Recognition of a charged helical surface on TBC-8 by a nanobody

A surface rich in charged side chains is difficult to bind, because each charge that is buried gives up water and needs a partner in return. The site on the Rab GTPase-activating protein TBC-8 of Caenorhabditis elegans posed this problem: it was largely helical, with acidic and basic residues interspersed among a few nonpolar ones.

Target sequence: INTKEVRRMAWPYLLGLFEWNESPESRLEQFTSQYWQDIEEWRVLEAEVRRRDEEAFRAARARKAASPVREESCDVFEDPNEPTCSQHYDRENLITLFRANLHRIDKDVERCDRNLMFFSNKDNLESLRRVMYTYVRRNLEEGYTQGMCDLLAPLLVTFEDEALTLECFSLLMLRQRGKFPQRPGMSKCLLNLRSLIQVVDPQIYALISDIDYAQALSFAFRWFLLDFKRELSYECTYKVWEVIWAAQ

Starting nanobody: EVQLVESGGRLVRTGGSLRLSCAASGFRFDWHAMGWFRQAPGKEREVVAAISYRGDSMHYADSVKGRFTISRDNAKNTVYLQMNSLKPEDTAVYYCARDESYGEEFGTPSAYDYWGQGTQVTVSS

Co-folded model of the target and the binder:
């Protein structure tokens, strides 16, 4: 039996998308229909984002021409964590927040898992981008965190189905958020992981030492995955994930 | 992999013309502003020209205004620098670069994340 076929069948149940006694065909059709509706919505927003990128260049050029300001400028990245308390953003705030997230996604997709033959095909990179855009549009309060594409990529490779990948990734992220330490015991686990990173890789420790624990845990999942890829095969990484998911 | 490959640099006489090309691959070319920079021996790398995502807006250093024209062909993933009325002061290695500031800081090298290898332009007196 092909290990990929077994994973394709089992992972949705391990992640809790389906109950073990469930036959999911009508739900899969619903997921696909909703996925493409979501894409139609954010394609309009994406077009606005790209217009805003052109406007930003034009505005920067106009500021330079209109003011004899020194050629000093701050190299400032937009902060995707600007607070919005509402799920129904006004149009302007929605476009601004989505723009910041899309820029982060685009950079990570360019770098994601290039050593997999699956992503040597540009169409598969675009599938990854579409799924990630759709997830972030559904979850703007959370936003994009560096390394999410590294977690999404194995699911897309396994399922080869964008809608199923999105739904499983959404559950994976919910498990991750529910496991983030908001309690002292979980903070202790993060401190132990941070201390281990300090011993194993002081350069990575220096980069994450000032970051909030939630960001540090997301970075630690990505670091754990990437370092296991260097020391372990993808197969070993997937087996570790399966044990973690089954222990739920 | 992101790649930027410049071509077209050569020796020309003062008053001559030259067109540089930069072929881009490995990324969504129309999602990035692009720039041409140059570095003369013993000098800092400086912006020559920058062009917006669709090519609708361009910036030029004062020293090249009216003589140089930046353009892009998004169908061919190529950015160009047409250089006219060349002066010995234009002698430098010319670099193509991809903007990562999302169009907001096109005039400084730190706003660019990928660079080509450079092409030598020499203007003889």
């Amino acid at each position: 039996i092909n290990t990929k076929e077994v994973r394709r069948m089992a992972w949705p149940y391990l992640l809790g998308l389906f109950e073990w006694n469930e036959s999911p065909e009508s739900r899969l059709e619903q997921f696909t229909s909703q996925y493409w509706q979501d894409i139609e919505e954010w394609r309009v927003l994406e077009a606005e984002v790209r217009r805003r990128d052109e406007e930003a260049f034009r505005a920067a050029r106009a500021r330079k021409a209109a003011s004899p300001v020194r050629e000093e400028s701050c190299d400032v990245f937009e902060d995707p964590n600007e607070p919005t308390c509402s799920q129904h953003y006004d149009r302007e705030n929605l476009i601004t927040l989505f723009r910041a997230n899309l820029h982060r996604i685009d950079k990570d997709v360019e770098r994601c898992d290039r050593n997999l033959m699956f992503f040597s095909n540009k169409d598969n990179l675009e599938s990854l981008r579409r799924v990630m855009y759709t997830y972030v549009r559904r979850n703007l309060e959370e936003g994009y965190t560096q390394g999410m594409c590294d977690l999404l990529a194995p699911l897309l490779v396994t399922f080869e189905d964008e809608a199923l990948t999105l739904e499983c990734f959404s559950l994976l992220m919910l498990r991750q958020r529910g496991k983030f330490p908001q309690r002292p015991g979980m903070s202790k686990c993060l401190l132990n992981l941070r201390s281990l990173i300090q011993v194993v890789d002081p350069q990575i420790y220096a980069l994450i030492s000032d970051i909030d624990y939630a960001q540090a845990l997301s970075f630690a999942f990505r670091w754990f995955l990437l370092d296991f890829k260097r020391e372990l095969s993808y197969e070993c990484t997937y087996k570790v994930w399966e044990v973690i998911w089954a222990a739920q | 992999e992101v790649q930027l490959v410049e071509s077209g640099g050569r020796l020309v006489r003062t008053g001559g013309s030259l067109r540089l090309s930069c072929a881009a691959s490995g990324f969504r070319f129309d999602w990035h502003a692009m720039g041409w920079f140059r570095q003369a021996p013993g000098k800092e790398r400086e912006v020559v020209a920058a062009i917006s995502y669709r090519g609708d807006s361009m910036h030029y250093a004062d020293s090249v205004k009216g003589r140089f024209t930046i353009s892009r062909d998004n169908a061919k993933n190529t950015v160009y620098l047409q250089m006219n009325s060349l002066k010995p002061e234009d002698t430098a290695v010319y670099y193509c670069a991809r903007d990562e500031s999302y169009g907001e800081e096109f005039g400084t090298p730190s706003a660019y994340d990928y660079w080509g290898q450079g092409t030598q332009v020499t203007v003889s007196s």

All structures and binding effects described here were computed rather than measured and, however reasonable, remain predictions. Residues are numbered sequentially along each chain, without an antibody numbering scheme, and every mutation was made in the nanobody.

1. Y102V and F106W changed two aromatic residues of CDR3. Tyr102 had lain against the target's His103 and Lys107, hydrogen-bonding to the His103 backbone, while Phe106 had covered target residues Phe57, Ala60, Arg61 and Lys64. The pair was predicted to be strongly deleterious relative to the starting design, and no reliable binding mode emerged. Either the loss of the phenol or the bulk of the indole could have been responsible.

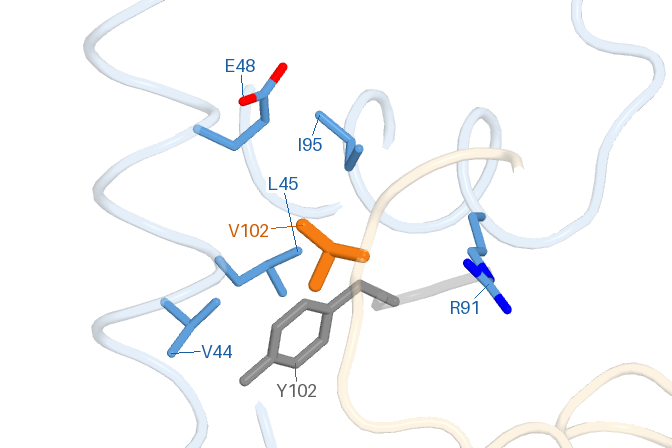
Y102V, with the old binder superposed on the new pose, showing the old side chain in gray, the new in orange, and target residues Val44, Leu45, Glu48, Arg91 and Ile95 in blue. The close-ups each come from a single predicted structure, whose polar contacts are dashed; some don't hold up in repeat predictions, and the text doesn't count them.

2. S52N was combined with F106W. In CDR2, Ser52 had hydrogen-bonded to the target's Glu54 and rested against its Phe57. The modelled interface deteriorated severely, leaving the nanobody's placement uncertain. Both mutations enlarged side chains beside Phe57, so crowding was a possible cause.

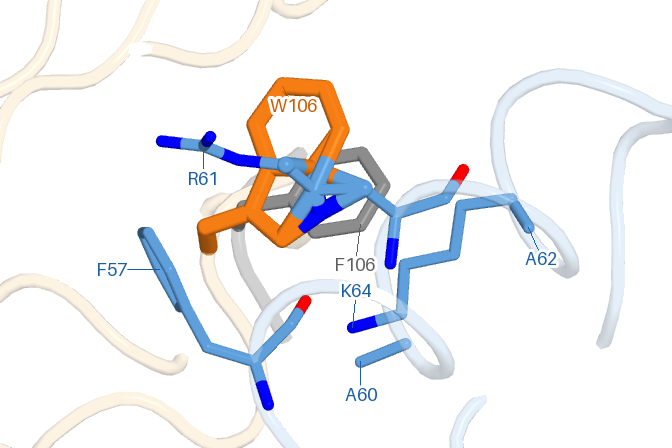
F106W with target residues Phe57, Ala60, Arg61, Ala62 and Lys64.

3. S57Q, together with F106W, lengthened another CDR2 serine that had touched the target's Phe57. This variant was far inferior to the starting design by the score. Its contacts could not be assigned reliably, and the effect of glutamine could not be separated from that of tryptophan.

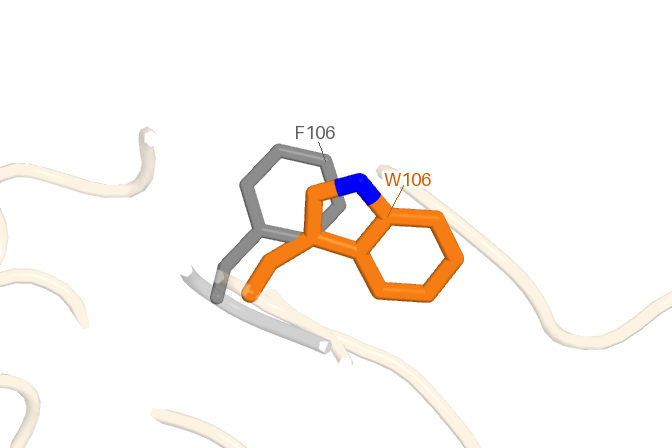
F106W, with the old binder overlaid on the new pose.

4. I51A, again with F106W, shortened a residue that had only grazed the target's Phe57. The result was a large predicted loss, with no dependable pose, and the starting design was retained. F106W was common to all four variants, which suggested that its niche could not accommodate an indole, although it was never tested alone.

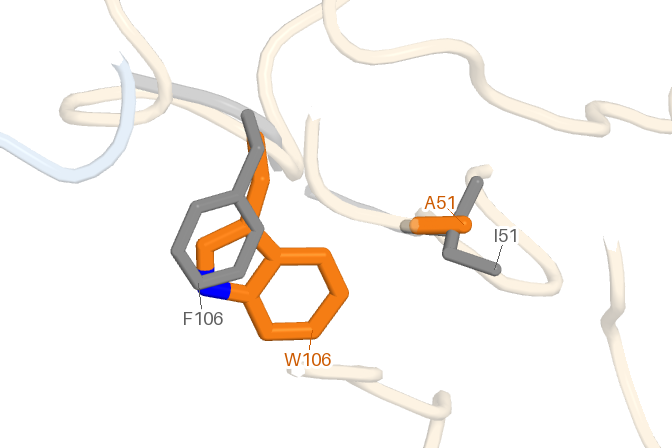
F106W and I51A, with the old binder superposed on the new pose.

5. R54S replaced a CDR2 arginine that had leaned on the target's Glu54 and formed a backbone hydrogen bond to it. The mutation was predicted to be beneficial and was carried forward. Ser54 kept the backbone bond and also engaged Glu54 through its hydroxyl. Arginine had made no salt bridge despite its complementary charge, so a short, well-placed donor probably served the carboxylate better.

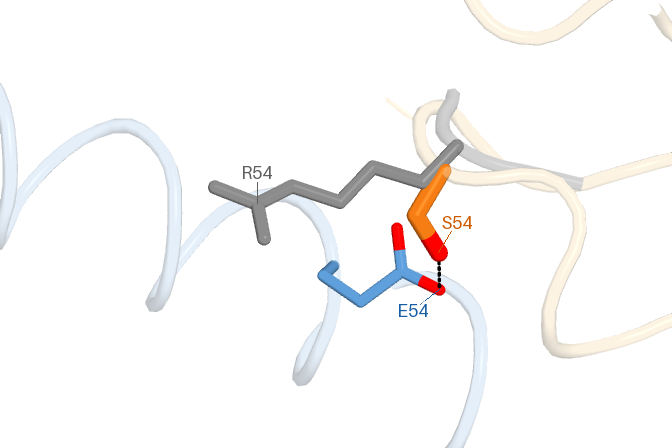
R54S beside the target's Glu54.

6. S57Q and H59Y altered Ser57, which adjoined the target's Phe57, and His59, which now only brushed its Arg61 and Lys64. Against the best design so far, the pair was predicted to be neutral and was not kept. Gln57 contacted the target's Phe57 and Arg58 and hydrogen-bonded to Arg61, while Tyr59 lay against Arg61 and Lys64. The cost of desolvating and ordering these side chains may have offset the added contacts.

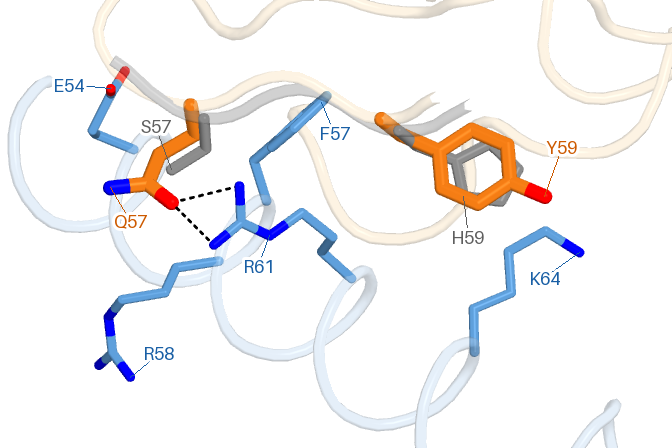
S57Q and H59Y with target residues Glu54, Phe57, Arg58, Arg61 and Lys64.

7. S52K placed a positive charge where serine had touched the target's Glu54 and Phe57. The modelled interaction became much weaker, and no trustworthy complex was obtained. Although lysine could in principle pair with glutamate, this position probably lacked room for its long chain.

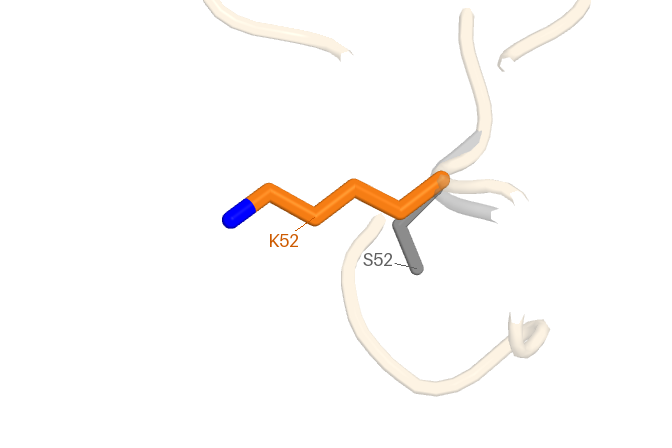
S52K, with the old binder overlaid on the new pose.

8. G103W introduced an indole at a CDR3 glycine that had made glancing contact with the target's Ala56, Phe57 and Ala60. This change was predicted to be highly deleterious, and the binding mode became uncertain. The loop may have passed too close to the helix to admit a large side chain, or may have required glycine's backbone freedom.

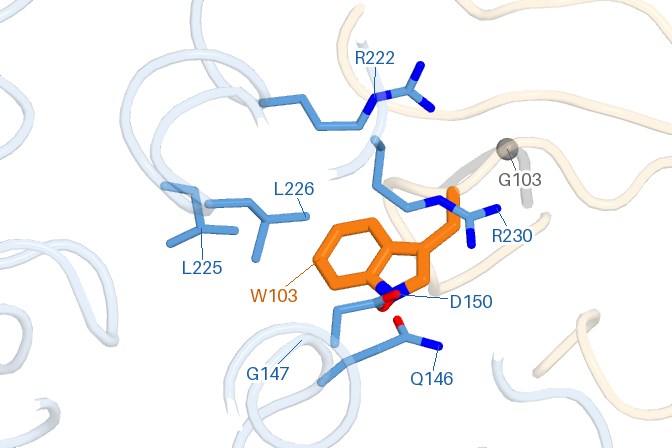
G103W, with the old binder superposed on the new pose, among target residues including Gln146, Asp150, Arg222 and Leu226.

9. H59W and G107Y put large aromatic groups at two lightly engaged positions: His59 had skimmed the target's Arg61 and Lys64, and Gly107 only Lys64. The modelled interface improved, and both mutations joined R54S in the best design so far. Trp59 packed against Arg61 and Lys64, and Tyr107 against Lys64, which the nanobody's Phe106 no longer covered. Broad rings suit the methylene chains and cationic ends of such residues, a likely reason for the gain, though neither mutation's share was isolated.

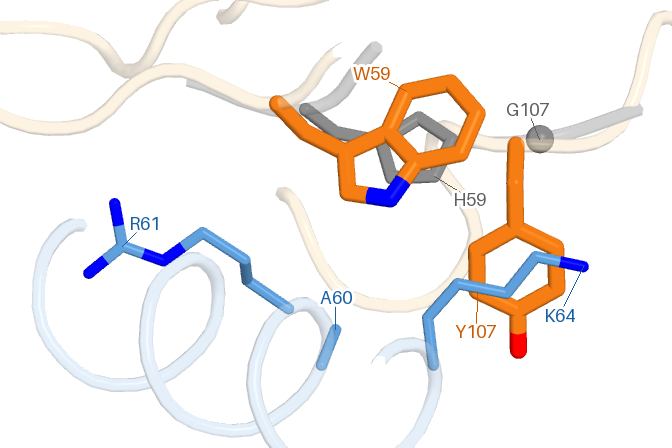
H59W and G107Y with target residues Ala60, Arg61 and Lys64.

10. Y53F was paired with G103D. Tyr53 had contacted the target's Asp53 and Glu54, with a backbone hydrogen bond to the latter, while Gly103 lay near its Ala56, Phe57 and Ala60. The variant was inferior by the score. Phe53 reached the target's Arg50 but lost the backbone bond, and Asp103 made only marginal contacts. The neighboring Tyr102 also lost its hydrogen bond to the target's His103 and its packing against Lys107. A poorly paired carboxylate may have disturbed CDR3, but removal of the Tyr53 hydroxyl could also have mattered.

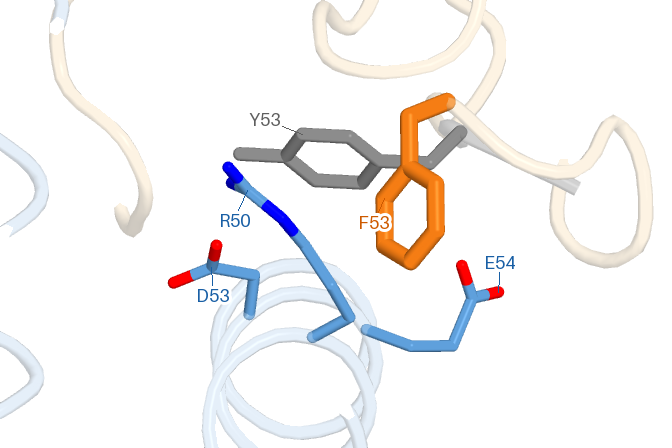
Y53F with target residues Arg50, Asp53 and Glu54.

11. W31Q and S52I replaced a CDR1 tryptophan that had spanned the target's Arg50, Asp106 and Arg129, and a serine bonded to its Glu54. A large predicted loss followed. Gln31 hydrogen-bonded to Arg50 but gave up the other partners, while Ile52 touched Glu54 and Phe57 without a hydrogen bond. The nanobody's Ala33 also lost its packing against Phe57. Reduced aromatic coverage and excess bulk at position 52 were both plausible causes.

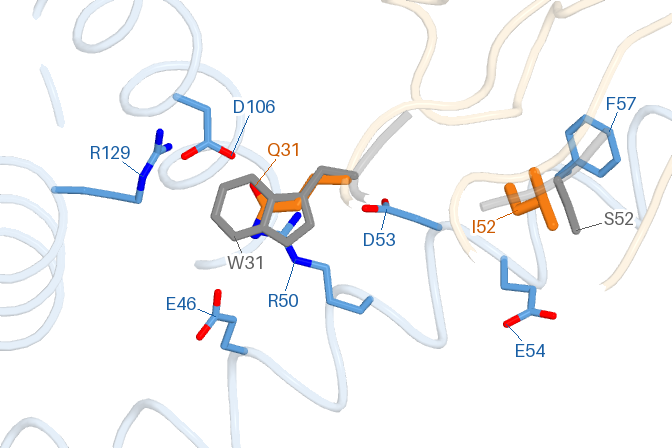
W31Q and S52I with target residues including Arg50, Glu54, Phe57, Asp106 and Arg129.

12. Y53W and M58T changed the tyrosine beside the target's Asp53 and Glu54, and a methionine whose backbone bonded to its Arg61. The modelled interaction grew stronger, and both mutations were kept. Trp53 lay against the target's Arg50 and Asp53 and hydrogen-bonded to the Arg50 backbone, while Thr58 preserved the bond to Arg61. Elsewhere in the nanobody, Ser57 gained hydrogen bonds to Glu54, Ser54 lost its backbone bond to that residue, and Glu100 lost its salt bridge with the target's Lys107. The indole's combination of surface and donor offered a likely explanation, although threonine may have contributed.

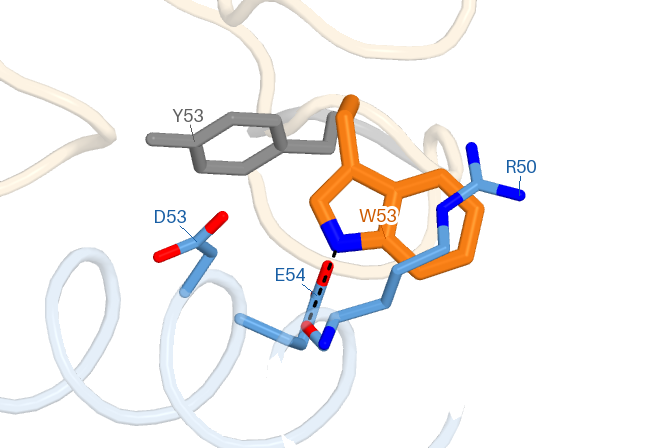
Y53W with target residues Arg50, Asp53 and Glu54.

13. Y102S removed a ring that now rested on the target's Asp53 and His103. The variant was probably inferior by the score and was set aside. Ser102 still touched Asp53 and hydrogen-bonded to the target's Arg99, and the nanobody's Glu100 regained its salt bridge. These polar contacts may not have repaid the lost packing against His103.

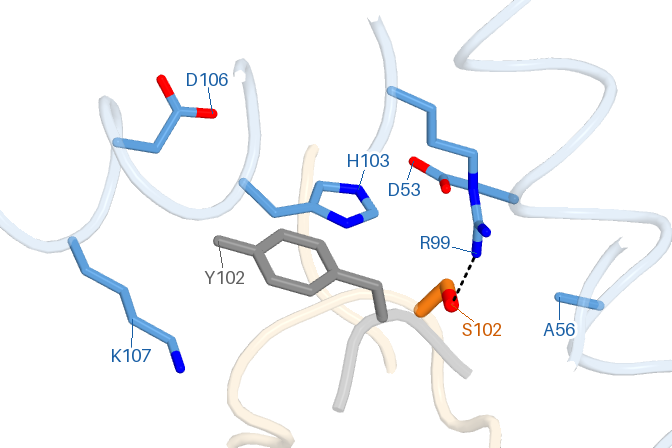
Y102S with target residues including Asp53, Arg99, His103 and Lys107.

14. E104Y replaced a CDR3 glutamate that had touched the target's Ala56, formed a salt bridge with Arg99 and made a backbone hydrogen bond to Arg63. The exchange was predicted to be neutral and was not adopted. Tyr104 kept the backbone bond, contacted the target's Ala56, Phe77 and Arg99, and hydrogen-bonded to Arg99. These interactions apparently balanced the lost ion pair.

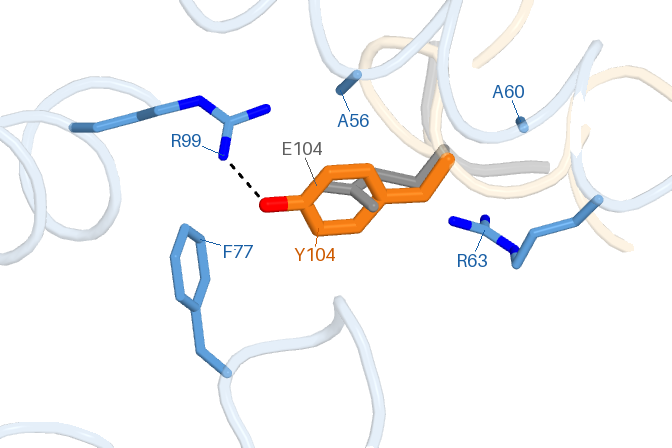
E104Y with target residues Ala56, Ala60, Arg63, Phe77 and Arg99.

The best design overall was variant 12, which carried Y53W, R54S, M58T, H59W and G107Y and was far superior to the starting design by the score.

Final sequence: EVQLVESGGRLVRTGGSLRLSCAASGFRFDWHAMGWFRQAPGKEREVVAAISWSGDSTWYADSVKGRFTISRDNAKNTVYLQMNSLKPEDTAVYYCARDESYGEEFYTPSAYDYWGQGTQVTVSS

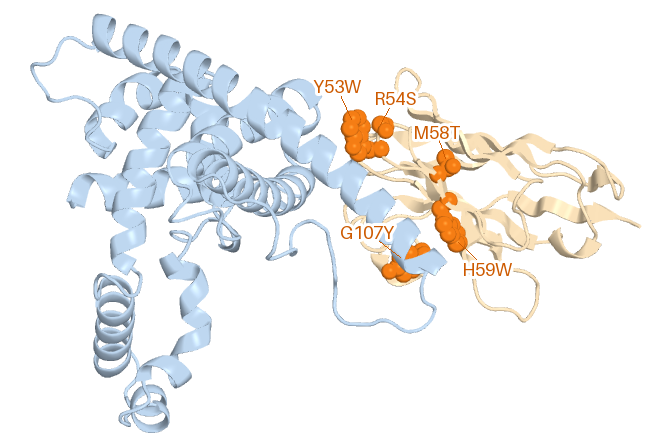
The final complex, with the target in pale blue, the nanobody in pale orange and the side chains that differ from the start as orange spheres.

The predictions favored a binder that surrounded the target's Phe57 with small residues at positions 33, 50, 52 and 57 and phenylalanine at 106, while offering serine hydroxyls at 52, 54 and 57 to its Glu54. Around this center they favored aromatic side chains: Trp31 and Trp53 against the target's Arg50, Trp59 and Tyr107 along its Ala60, Arg61 and Lys64, and probably Tyr102 against its His103. Salt bridges from the nanobody's Arg28, Asp30, Arg98 and Glu104 completed the modelled interface, although tyrosine served about as well at 104. The predictions disfavored larger residues at 52, replacement of Gly103 and, on the evidence of paired mutations only, tryptophan at 106.